Mutating a nanobody against an HPt domain-containing protein

The target was an HPt domain-containing protein from Thermodesulfobacteriota, possibly just one domain of the full protein: MVKWQREKLLQELEPEELNELLEIFYLSSKQLTEEIEKALSSGEIDTVREKAHSLKGACATIFLEEAHVLAFNLEKAVSLAEAQNLFKKLKKELKAFWQMLEKRSKDNDK

The starting binder was a nanobody of 114 residues: DVQLQESGGGLVQAGGSLRLSCAASGSIDDFHTVGWWRQAPGKEREFVARIIGGLLVILADSVKGRFTISIDSAENTLALQMNRLKPEDTAVYYCFARGDSDYWGQGTQVTVSS

In silico complex, binder last:
Amino acid sequence: MVKWQREKLLQELEPEELNELLEIFYLSSKQLTEEIEKALSSGEIDTVREKAHSLKGACATIFLEEAHVLAFNLEKAVSLAEAQNLFKKLKKELKAFWQMLEKRSKDNDK
Amino acid sequence: DVQLQESGGGLVQAGGSLRLSCAASGSIDDFHTVGWWRQAPGKEREFVARIIGGLLVILADSVKGRFTISIDSAENTLALQMNRLKPEDTAVYYCFARGDSDYWGQGTQVTVSS
């Protein structure tokens, strides 16, 4: 179950602005996740930390709490093994959220 | 506890340009929302521009196409580039940041003469 504080965003945004922000998040979080995966396979821990920092900010922006915590911990990982484990959990959380966003889009525009 | 300081205001002829800058005592990237509001004499403070999470830019209709808002993370500043200024843009411009609390700068005067 994805913990998402959608209501905090609706306090500041019109529905159209929320949709635009979610589209930006969807595309950027997918790109960042791909970059982290490649960096992990190459053992480039500094790149993992840099991209985790960016993903942490994006998750915080949309109030995606569990993914935010996982990205924060990934940024602070001290070993490649720890980073790989944290990334697996983070990717699972993000995939669940992406699926939720994709279902909303299909239901509205089929 | 966070301090915001605006700069770059002044007097300019209609059609001219000004660039406002806002320096923050904390990291500007840590705020959920940063932006600019303005207040003309005898009017209520009104929204001009804001950036949400460094990602989504929102501009008031009255300034779209003329104003650009940006963050310079290296300088830790929020900027407002104001082009094609009109007398109606005359106001005190305030920097705003929202995190756990809301913070306002002291304001900088922009005066656009005919």
């Amino acid at each position: 179950m994805v913990k998402w504080q959608r209501e905090k965003l609706l306090q500041e945004l019109e529905p159209e602005e929320l949709n635009e922000l979610l589209e930006i998040f969807y595309l950027s979080s997918k790109q960042l996740t791909e970059e982290i995966e490649k960096a992990l396979s190459s053992g480039e821990i500094d790149t993992v930390r840099e991209k985790a920092h960016s993903l942490k900010g994006a998750c915080a922006t949309i109030f995606l709490e569990e993914a935010h915590v996982l990205a924060f911990n990934l940024e602070k990982a001290v070993s490649l093994a720890e980073a790989q484990n944290l990334f697996k959990k983070l990717k699972k959380e993000l995939k669940a959220f992406w699926q939720m966003l994709e279902k909303r889009s299909k239901d509205n525009d089929k | 506890d966070v301090q915001l300081q605006e700069s770059g205001g002044g007097l300019v002829q209609a059609g001219g340009s000004l660039r406002l800058s806002c320096a923050a005592s904390g990291s500007i990237d840590d705020f959920h929302t940063v932006g600019w509001w303005r207040q003309a004499p005898g009017k209520e403070r009104e929204f001009v521009a804001r950036i949400i999470g460094g990602l989504l830019v929102i501009l008031a209709d009255s300034v779209k196409g003329r104003f650009t808002i940006s963050i310079d993370s290296a300088e830790n500043t929020l900027a407002l580039q104001m082009n094609r200024l009109k007398p109606e843009d005359t106001a005190v411009y305030y920097c705003f940041a929202r995190g756990d609390s809301d913070y306002w700068g002291q304001g900088t005067q922009v005066t656009v003469s005919s």

Residues are numbered sequentially along each chain, without an antibody numbering scheme. The site comprised the target's helical residues L9, E12, E17, E20, L21, I24, S28, A58 and T61, together with L13 and F63 in loops. All structures and effects described here came from a structural model, and remain plausible predictions that no experiment has checked.

At the start, the target's E12 was a polar hub, forming hydrogen bonds with the nanobody's H32 and T33 in CDR1, a backbone hydrogen bond with R50 in CDR2 and a salt bridge with R98 in CDR3. H32 also touched the target's T61 and F63, while I52, L55, L56 and I58 gave CDR2 a hydrophobic face. Each mutant was made from, and compared with, the best design so far, called the reference.

With R50K+I52Q, predicted affinity was lower. In the reference, R50 hydrogen-bonded to the backbone of the target's E12, and I52 rested on the target's L13. The mutant could not be placed reliably, so its contacts were unknown. Lysine keeps the charge but has less reach than arginine, and glutamine brings a polar amide to a leucine surface; either could have mattered.

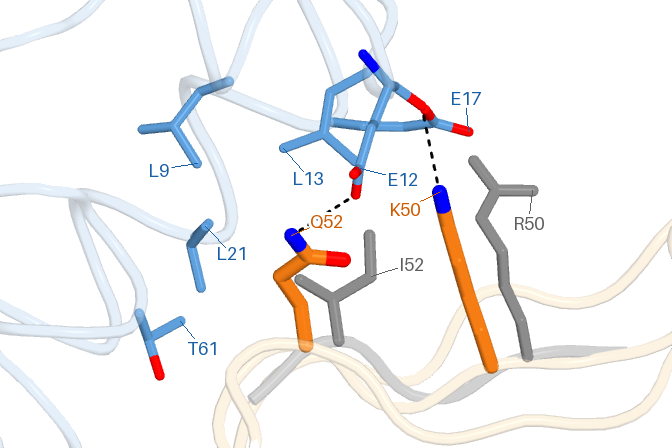
R50K and I52Q near the target's E12 and L13, with old side chains in gray, new ones in orange and target residues in blue. Throughout, dashed lines are the polar contacts of just the one model drawn; the discussion ignores those that don't recur across predictions.

The CDR2 mutations I52A+G53F+L55W weakened the modelled interaction. G53 had only grazed the target's T61, while L55 lay against its L21 and I24. No dependable binding mode emerged. Two aromatic rings may have crowded the loop, while alanine left little side chain to cover the target's L13.

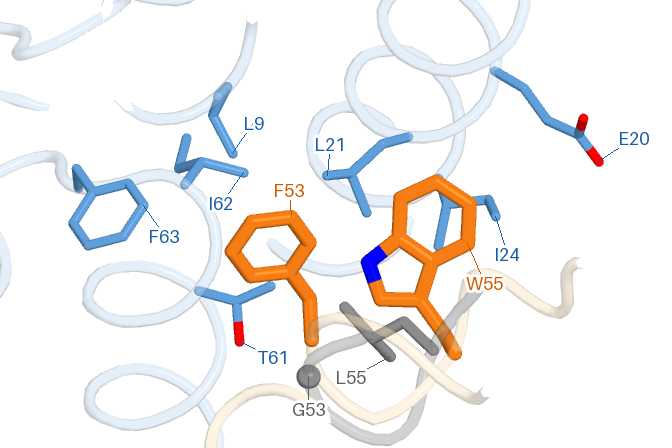
G53F and L55W, overlaid on the reference pose, near the target's L21, I24 and T61.

For L55A+R98I, predicted binding was weaker, and the model did not settle on a pose. Alanine lacks most of the carbon that L55 had laid against the target's L21 and I24, and isoleucine cannot replace R98's salt bridge to the target's E12. The mutant thus put both hydrophobic and charged contacts at risk.

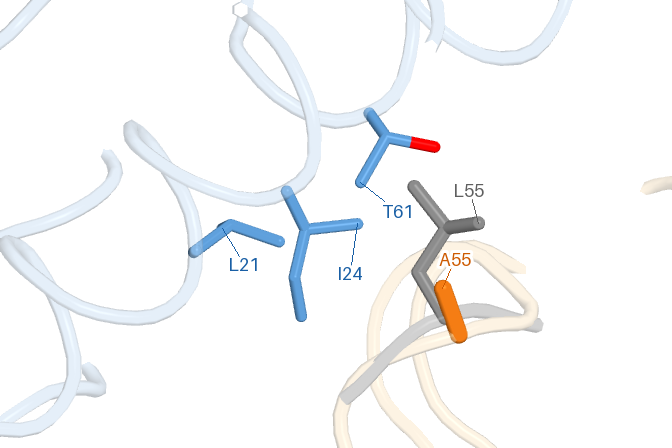
L55A, overlaid on the reference pose, beside the target's L21, I24 and T61.

L55F+I58M made the modelled interface deteriorate. The original side chains had met the target at L21 and I24, and at E17, respectively. Both replacements were hydrophobic, yet the mutant's position was uncertain, which suggested that shape mattered here as well as greasiness.

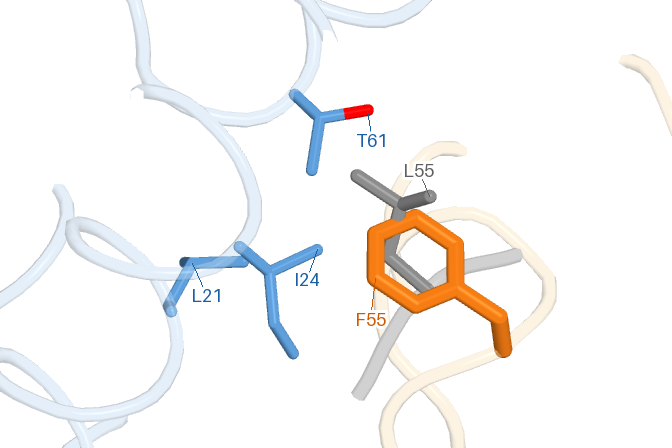
L55F beside the target's L21, I24 and T61.

The combination R50Y+I52N+L56N lowered predicted affinity. L56 had spanned the target's E17, E20 and L21, and I52 had covered its L13. Without a trustworthy pose, the explanation was tentative: two asparagines made the CDR2 face more polar, and tyrosine may have been unable to copy R50's backbone hydrogen bond.

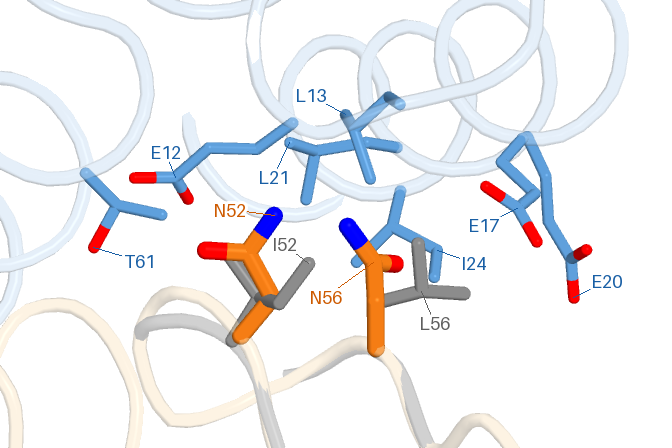
I52N and L56N, overlaid on the reference pose, near the target's L13, E17, E20 and L21.

With R50L+L56E+I58L, the modelled interaction got weaker and the arrangement of the two proteins was unresolved. A leucine side chain cannot donate the hydrogen bond that R50 gave to the target's E12. Glutamate at 56 would also face the target's E17 and E20, where like charges might repel.

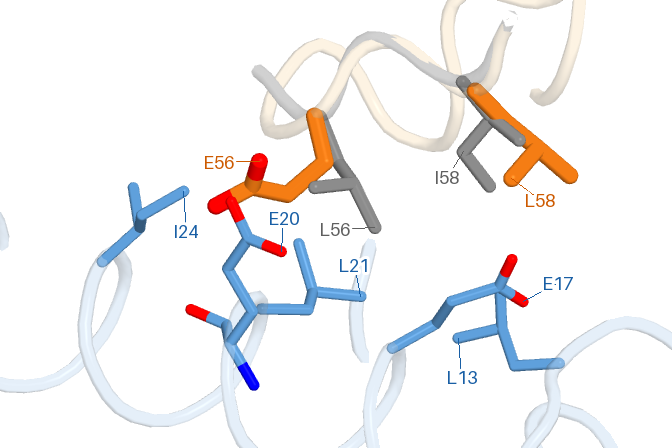
L56E and I58L, overlaid on the reference pose, near the target's E17, E20 and L21.

I52W+I58Y gave weaker predicted binding. The two isoleucines had touched the target's L13 and E17, whereas the aromatic version had no convincing placement. Large rings can bury more surface, but only where there is room, and one or both of these may have lacked it.

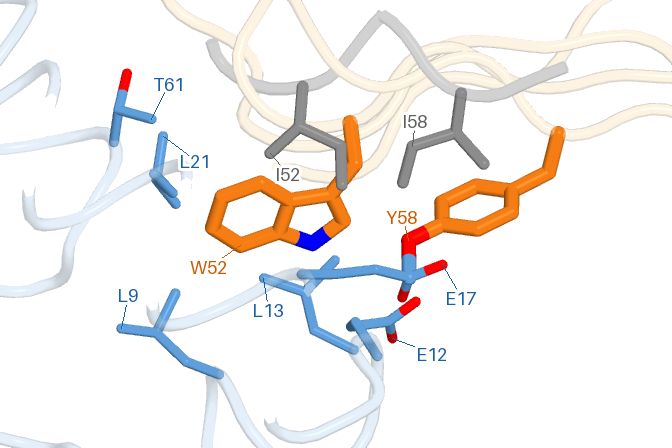
I52W and I58Y near the target's L13, E17 and L21.

Under R50E+L55I+L56R, the modelled interface deteriorated. Arginine at 56 might seem suited to the target's E17 and E20, but no reliable pose supported such a pairing. It also replaced a leucine that touched the target's L21, while R50E put a negative charge where a hydrogen-bond donor had faced the target's E12.

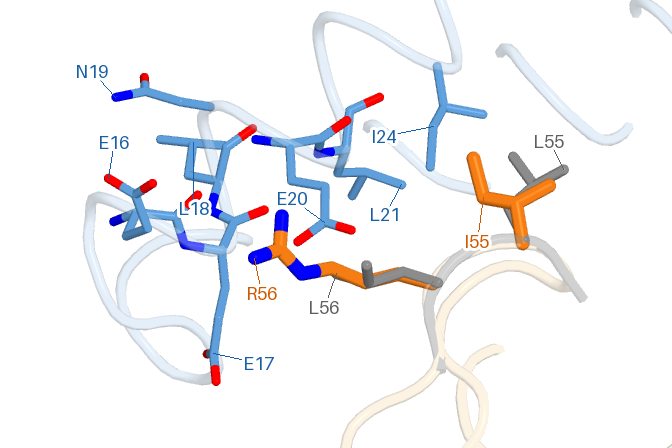
L55I and L56R, overlaid on the reference pose, near the target's E17, E20, L21 and I24.

Predicted affinity for H32N+I52S was lower. H32 had hydrogen-bonded to the target's E12 and the backbone of T61, with its ring against T61 and F63. The model could not locate the mutant with confidence. Both new side chains were smaller and polar, and probably covered less of the hydrophobic patch around the target's L13 and F63.

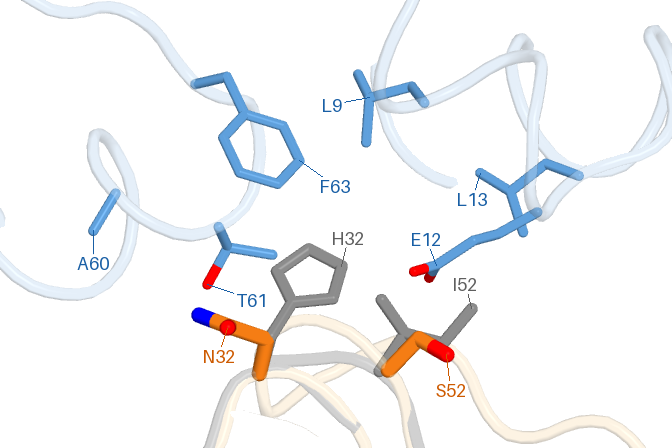
H32N and I52S, overlaid on the reference pose, near the target's E12, L13, T61 and F63.

With I28L+H32W in CDR1, predicted affinity was much higher. Like histidine, W32 hydrogen-bonded to the backbone of the target's T61 and lay against T61 and F63, but it also packed against L9, E12 and L13. The hydrogen bonds from nanobody positions 32 and 33 to the target's E12 disappeared, while L56 gained contact with the target's I24.

The broad indole ring plausibly repaid the lost hydrogen bonds by burying more hydrophobic surface. Position 28 made no persistent target contact before or after, which pointed toward W32, although the two mutations were never separated. Both were carried into the new reference.

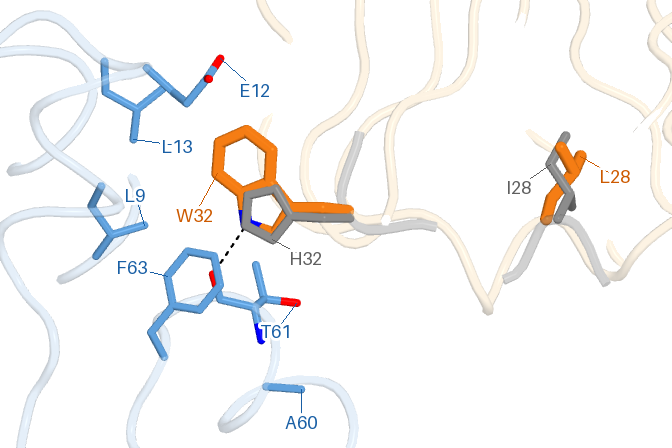
I28L and H32W, with the target's L9, E12, L13, T61 and F63.

On this background, G53N+L56S made the modelled interaction much weaker, leaving no well-defined complex. In the reference, L56 reached across the target's E17, E20, L21 and I24, a surface too wide for serine to cover. Replacing G53 may also have strained the loop, since glycine permits backbone angles that other residues adopt less easily.

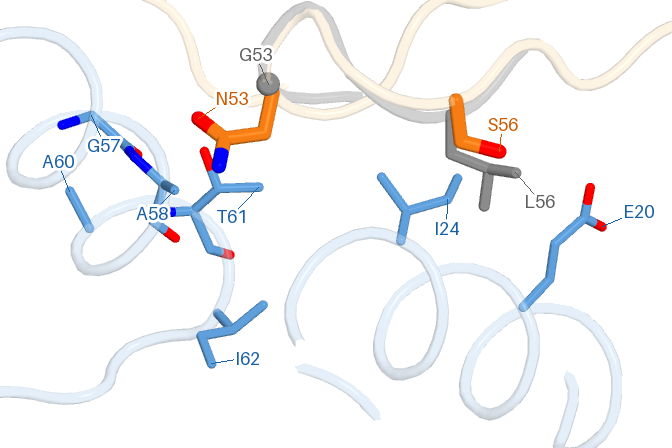
G53N and L56S, overlaid on the reference pose, near the target's E20, I24 and T61.

G53S+R98H led to far weaker predicted binding and an uncertain pose. Histidine is shorter than arginine and mostly uncharged at neutral pH, making it a doubtful partner for the target's E12. Serine added a side chain where G53 had skimmed the target's T61, so either mutation could have been responsible.

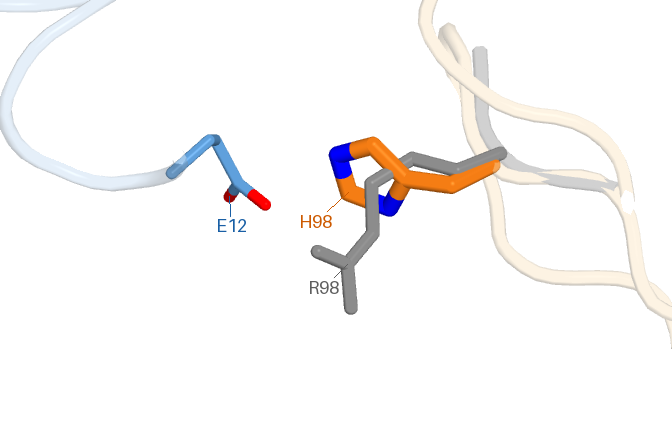
R98H, overlaid on the reference pose, beside the target's E12.

With R50Q+L55F+I58L, the modelled interface deteriorated sharply. In this reference, L55 nestled among the target's L21, I24, A58 and T61, where a phenyl ring may have fitted poorly. The mutant also altered the donor to the target's E12 backbone and the residue resting on its E17. No credible pose was available to distinguish these effects.

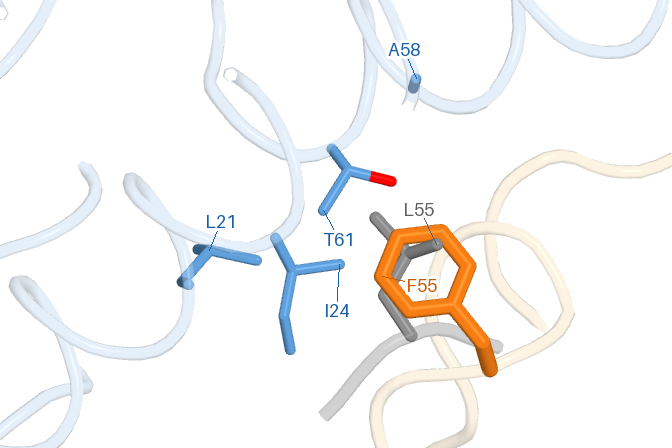
L55F among the target's L21, I24, A58 and T61.

I52V+R98K strengthened predicted binding. Whereas I52 had packed against the target's L13, V52 only brushed L13, L21 and T61. K98 made just a glancing contact with the target's E12, in place of arginine's salt bridge. These sparser contacts did not explain the gain. Both mutations preserved side-chain character, one aliphatic and one positive, and both entered the reference.

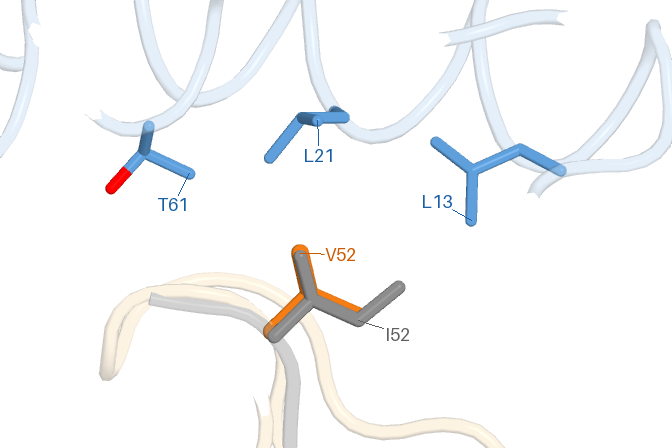
I52V near the target's L13, L21 and T61.

For G53L+L56I, predicted affinity was much lower, and the binding mode could not be established. Isoleucine branches closer to the backbone than leucine and might not reproduce L56's fit along the target's E17, E20, L21 and I24. Alternatively, leucine at 53 may have disturbed a loop that needed glycine.

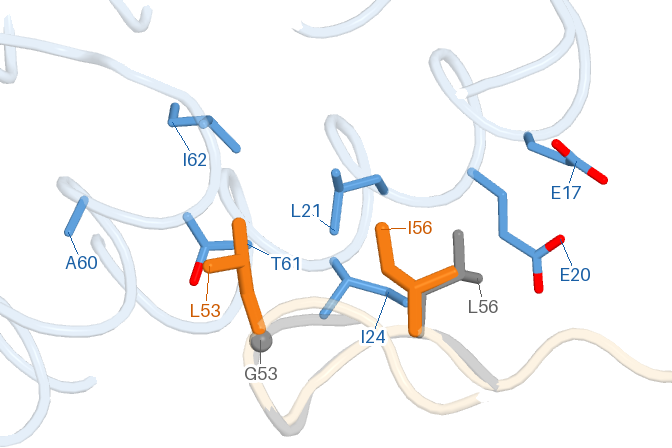
G53L and L56I, overlaid on the reference pose, near the target's E20, L21, I24 and T61.

The modelled interaction of R50K+L55I+I58P was far weaker, with no secure placement on the target. The mutations affected the hydrogen bond to the target's E12, the packing around its L21 and I24, and the contact with its E17. Proline also restricts the backbone and removes an amide hydrogen, so it may have distorted the end of CDR2.

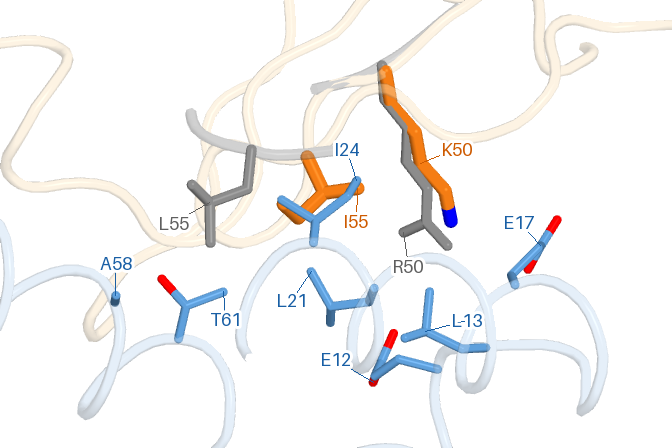
R50K and L55I, overlaid on the reference pose, near the target's E12, L21, I24 and T61.

R50Y+L55M caused a large drop in predicted affinity, and the model offered no firm pose. Flexible methionine may have filled the space between the target's L21, I24, A58 and T61 less snugly than leucine. However, the simultaneous loss of R50, the partner of the target's E12 backbone, could equally account for the result.

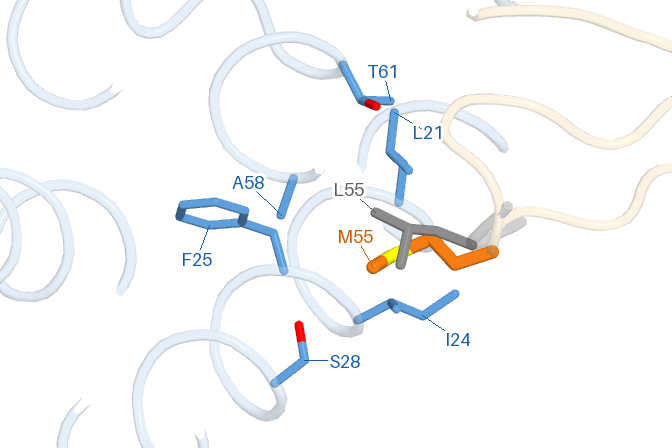
L55M, overlaid on the reference pose, among the target's L21, I24, A58 and T61.

With V52F+I58F, predicted binding was much weaker. V52 had lightly touched the target's L13, L21 and T61, and I58 had leaned on its E17. The mutant's contacts could not be determined, but the outcome echoed I52W+I58Y and again suggested too little room for rings at one or both positions.

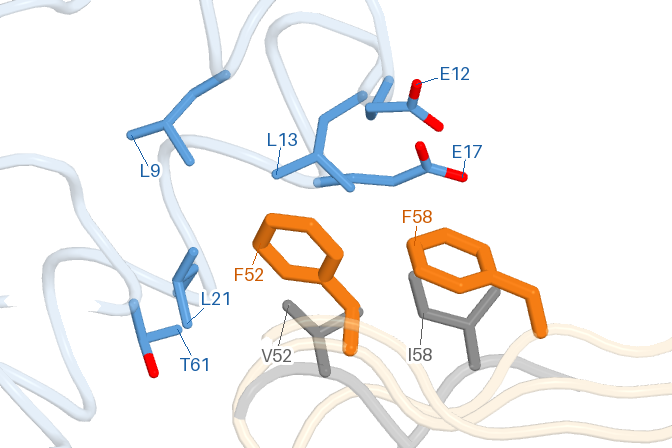
V52F and I58F near the target's L13, E17, L21 and T61.

G54N+V57T+D102E improved the modelled interface. None of these positions, two in CDR2 and one in CDR3, made lasting contact with the target before or after mutation. Elsewhere, K98 now formed a salt bridge with the target's E12. A shift in loop conformation might have allowed this, but the effect could not be assigned to any one mutation. All three were kept.

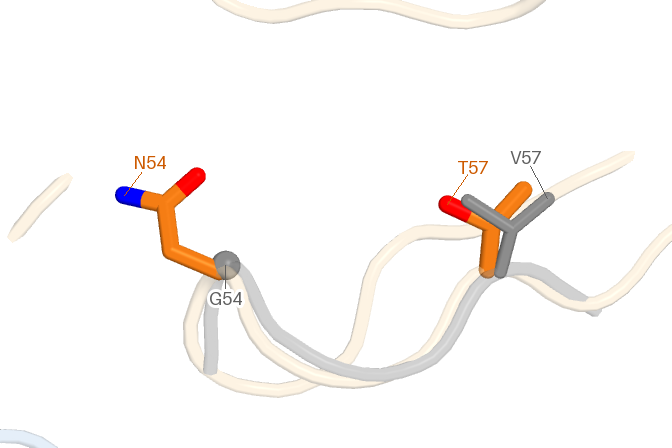
G54N and V57T, with no target residue close enough to be drawn.

This mutant was the best design overall. It carried I28L+H32W+I52V+G54N+V57T+R98K+D102E, had a confidently modelled interface, and was predicted to bind much more strongly than the starting nanobody.

Final sequence: DVQLQESGGGLVQAGGSLRLSCAASGSLDDFWTVGWWRQAPGKEREFVARIVGNLLTILADSVKGRFTISIDSAENTLALQMNRLKPEDTAVYYCFAKGDSEYWGQGTQVTVSS

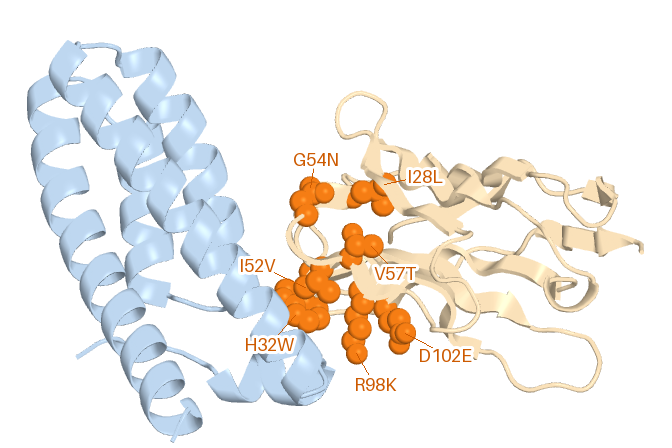
The whole final complex, with the target in pale blue, the nanobody in pale orange and side chains that differ from the start as orange spheres.

For this target, the predictions favored a large aromatic residue at nanobody position 32, where tryptophan covered the target's L9, E12, L13, T61 and F63 and hydrogen-bonded to the T61 backbone. They favored two positive side chains around the target's E12: R50 for its backbone and lysine or arginine at 98 for its carboxylate. In CDR2, they favored L55 against the target's L21, I24, A58 and T61, L56 along its E17, E20, L21 and I24, and I58 on its E17, supported by a compact aliphatic residue at 52 and glycine at 53.

The predictions argued against polar, charged or aromatic replacements on that hydrophobic CDR2 face, and against losing the positive charge at 98. Every mutant that altered nanobody position 50, 53, 55, 56 or 58 fared worse, even with similar side chains, although each carried several mutations and no single one was shown to be at fault. The favored approach was to preserve that core, cover the patch around the target's L13 and F63, and make modest changes at neighboring positions.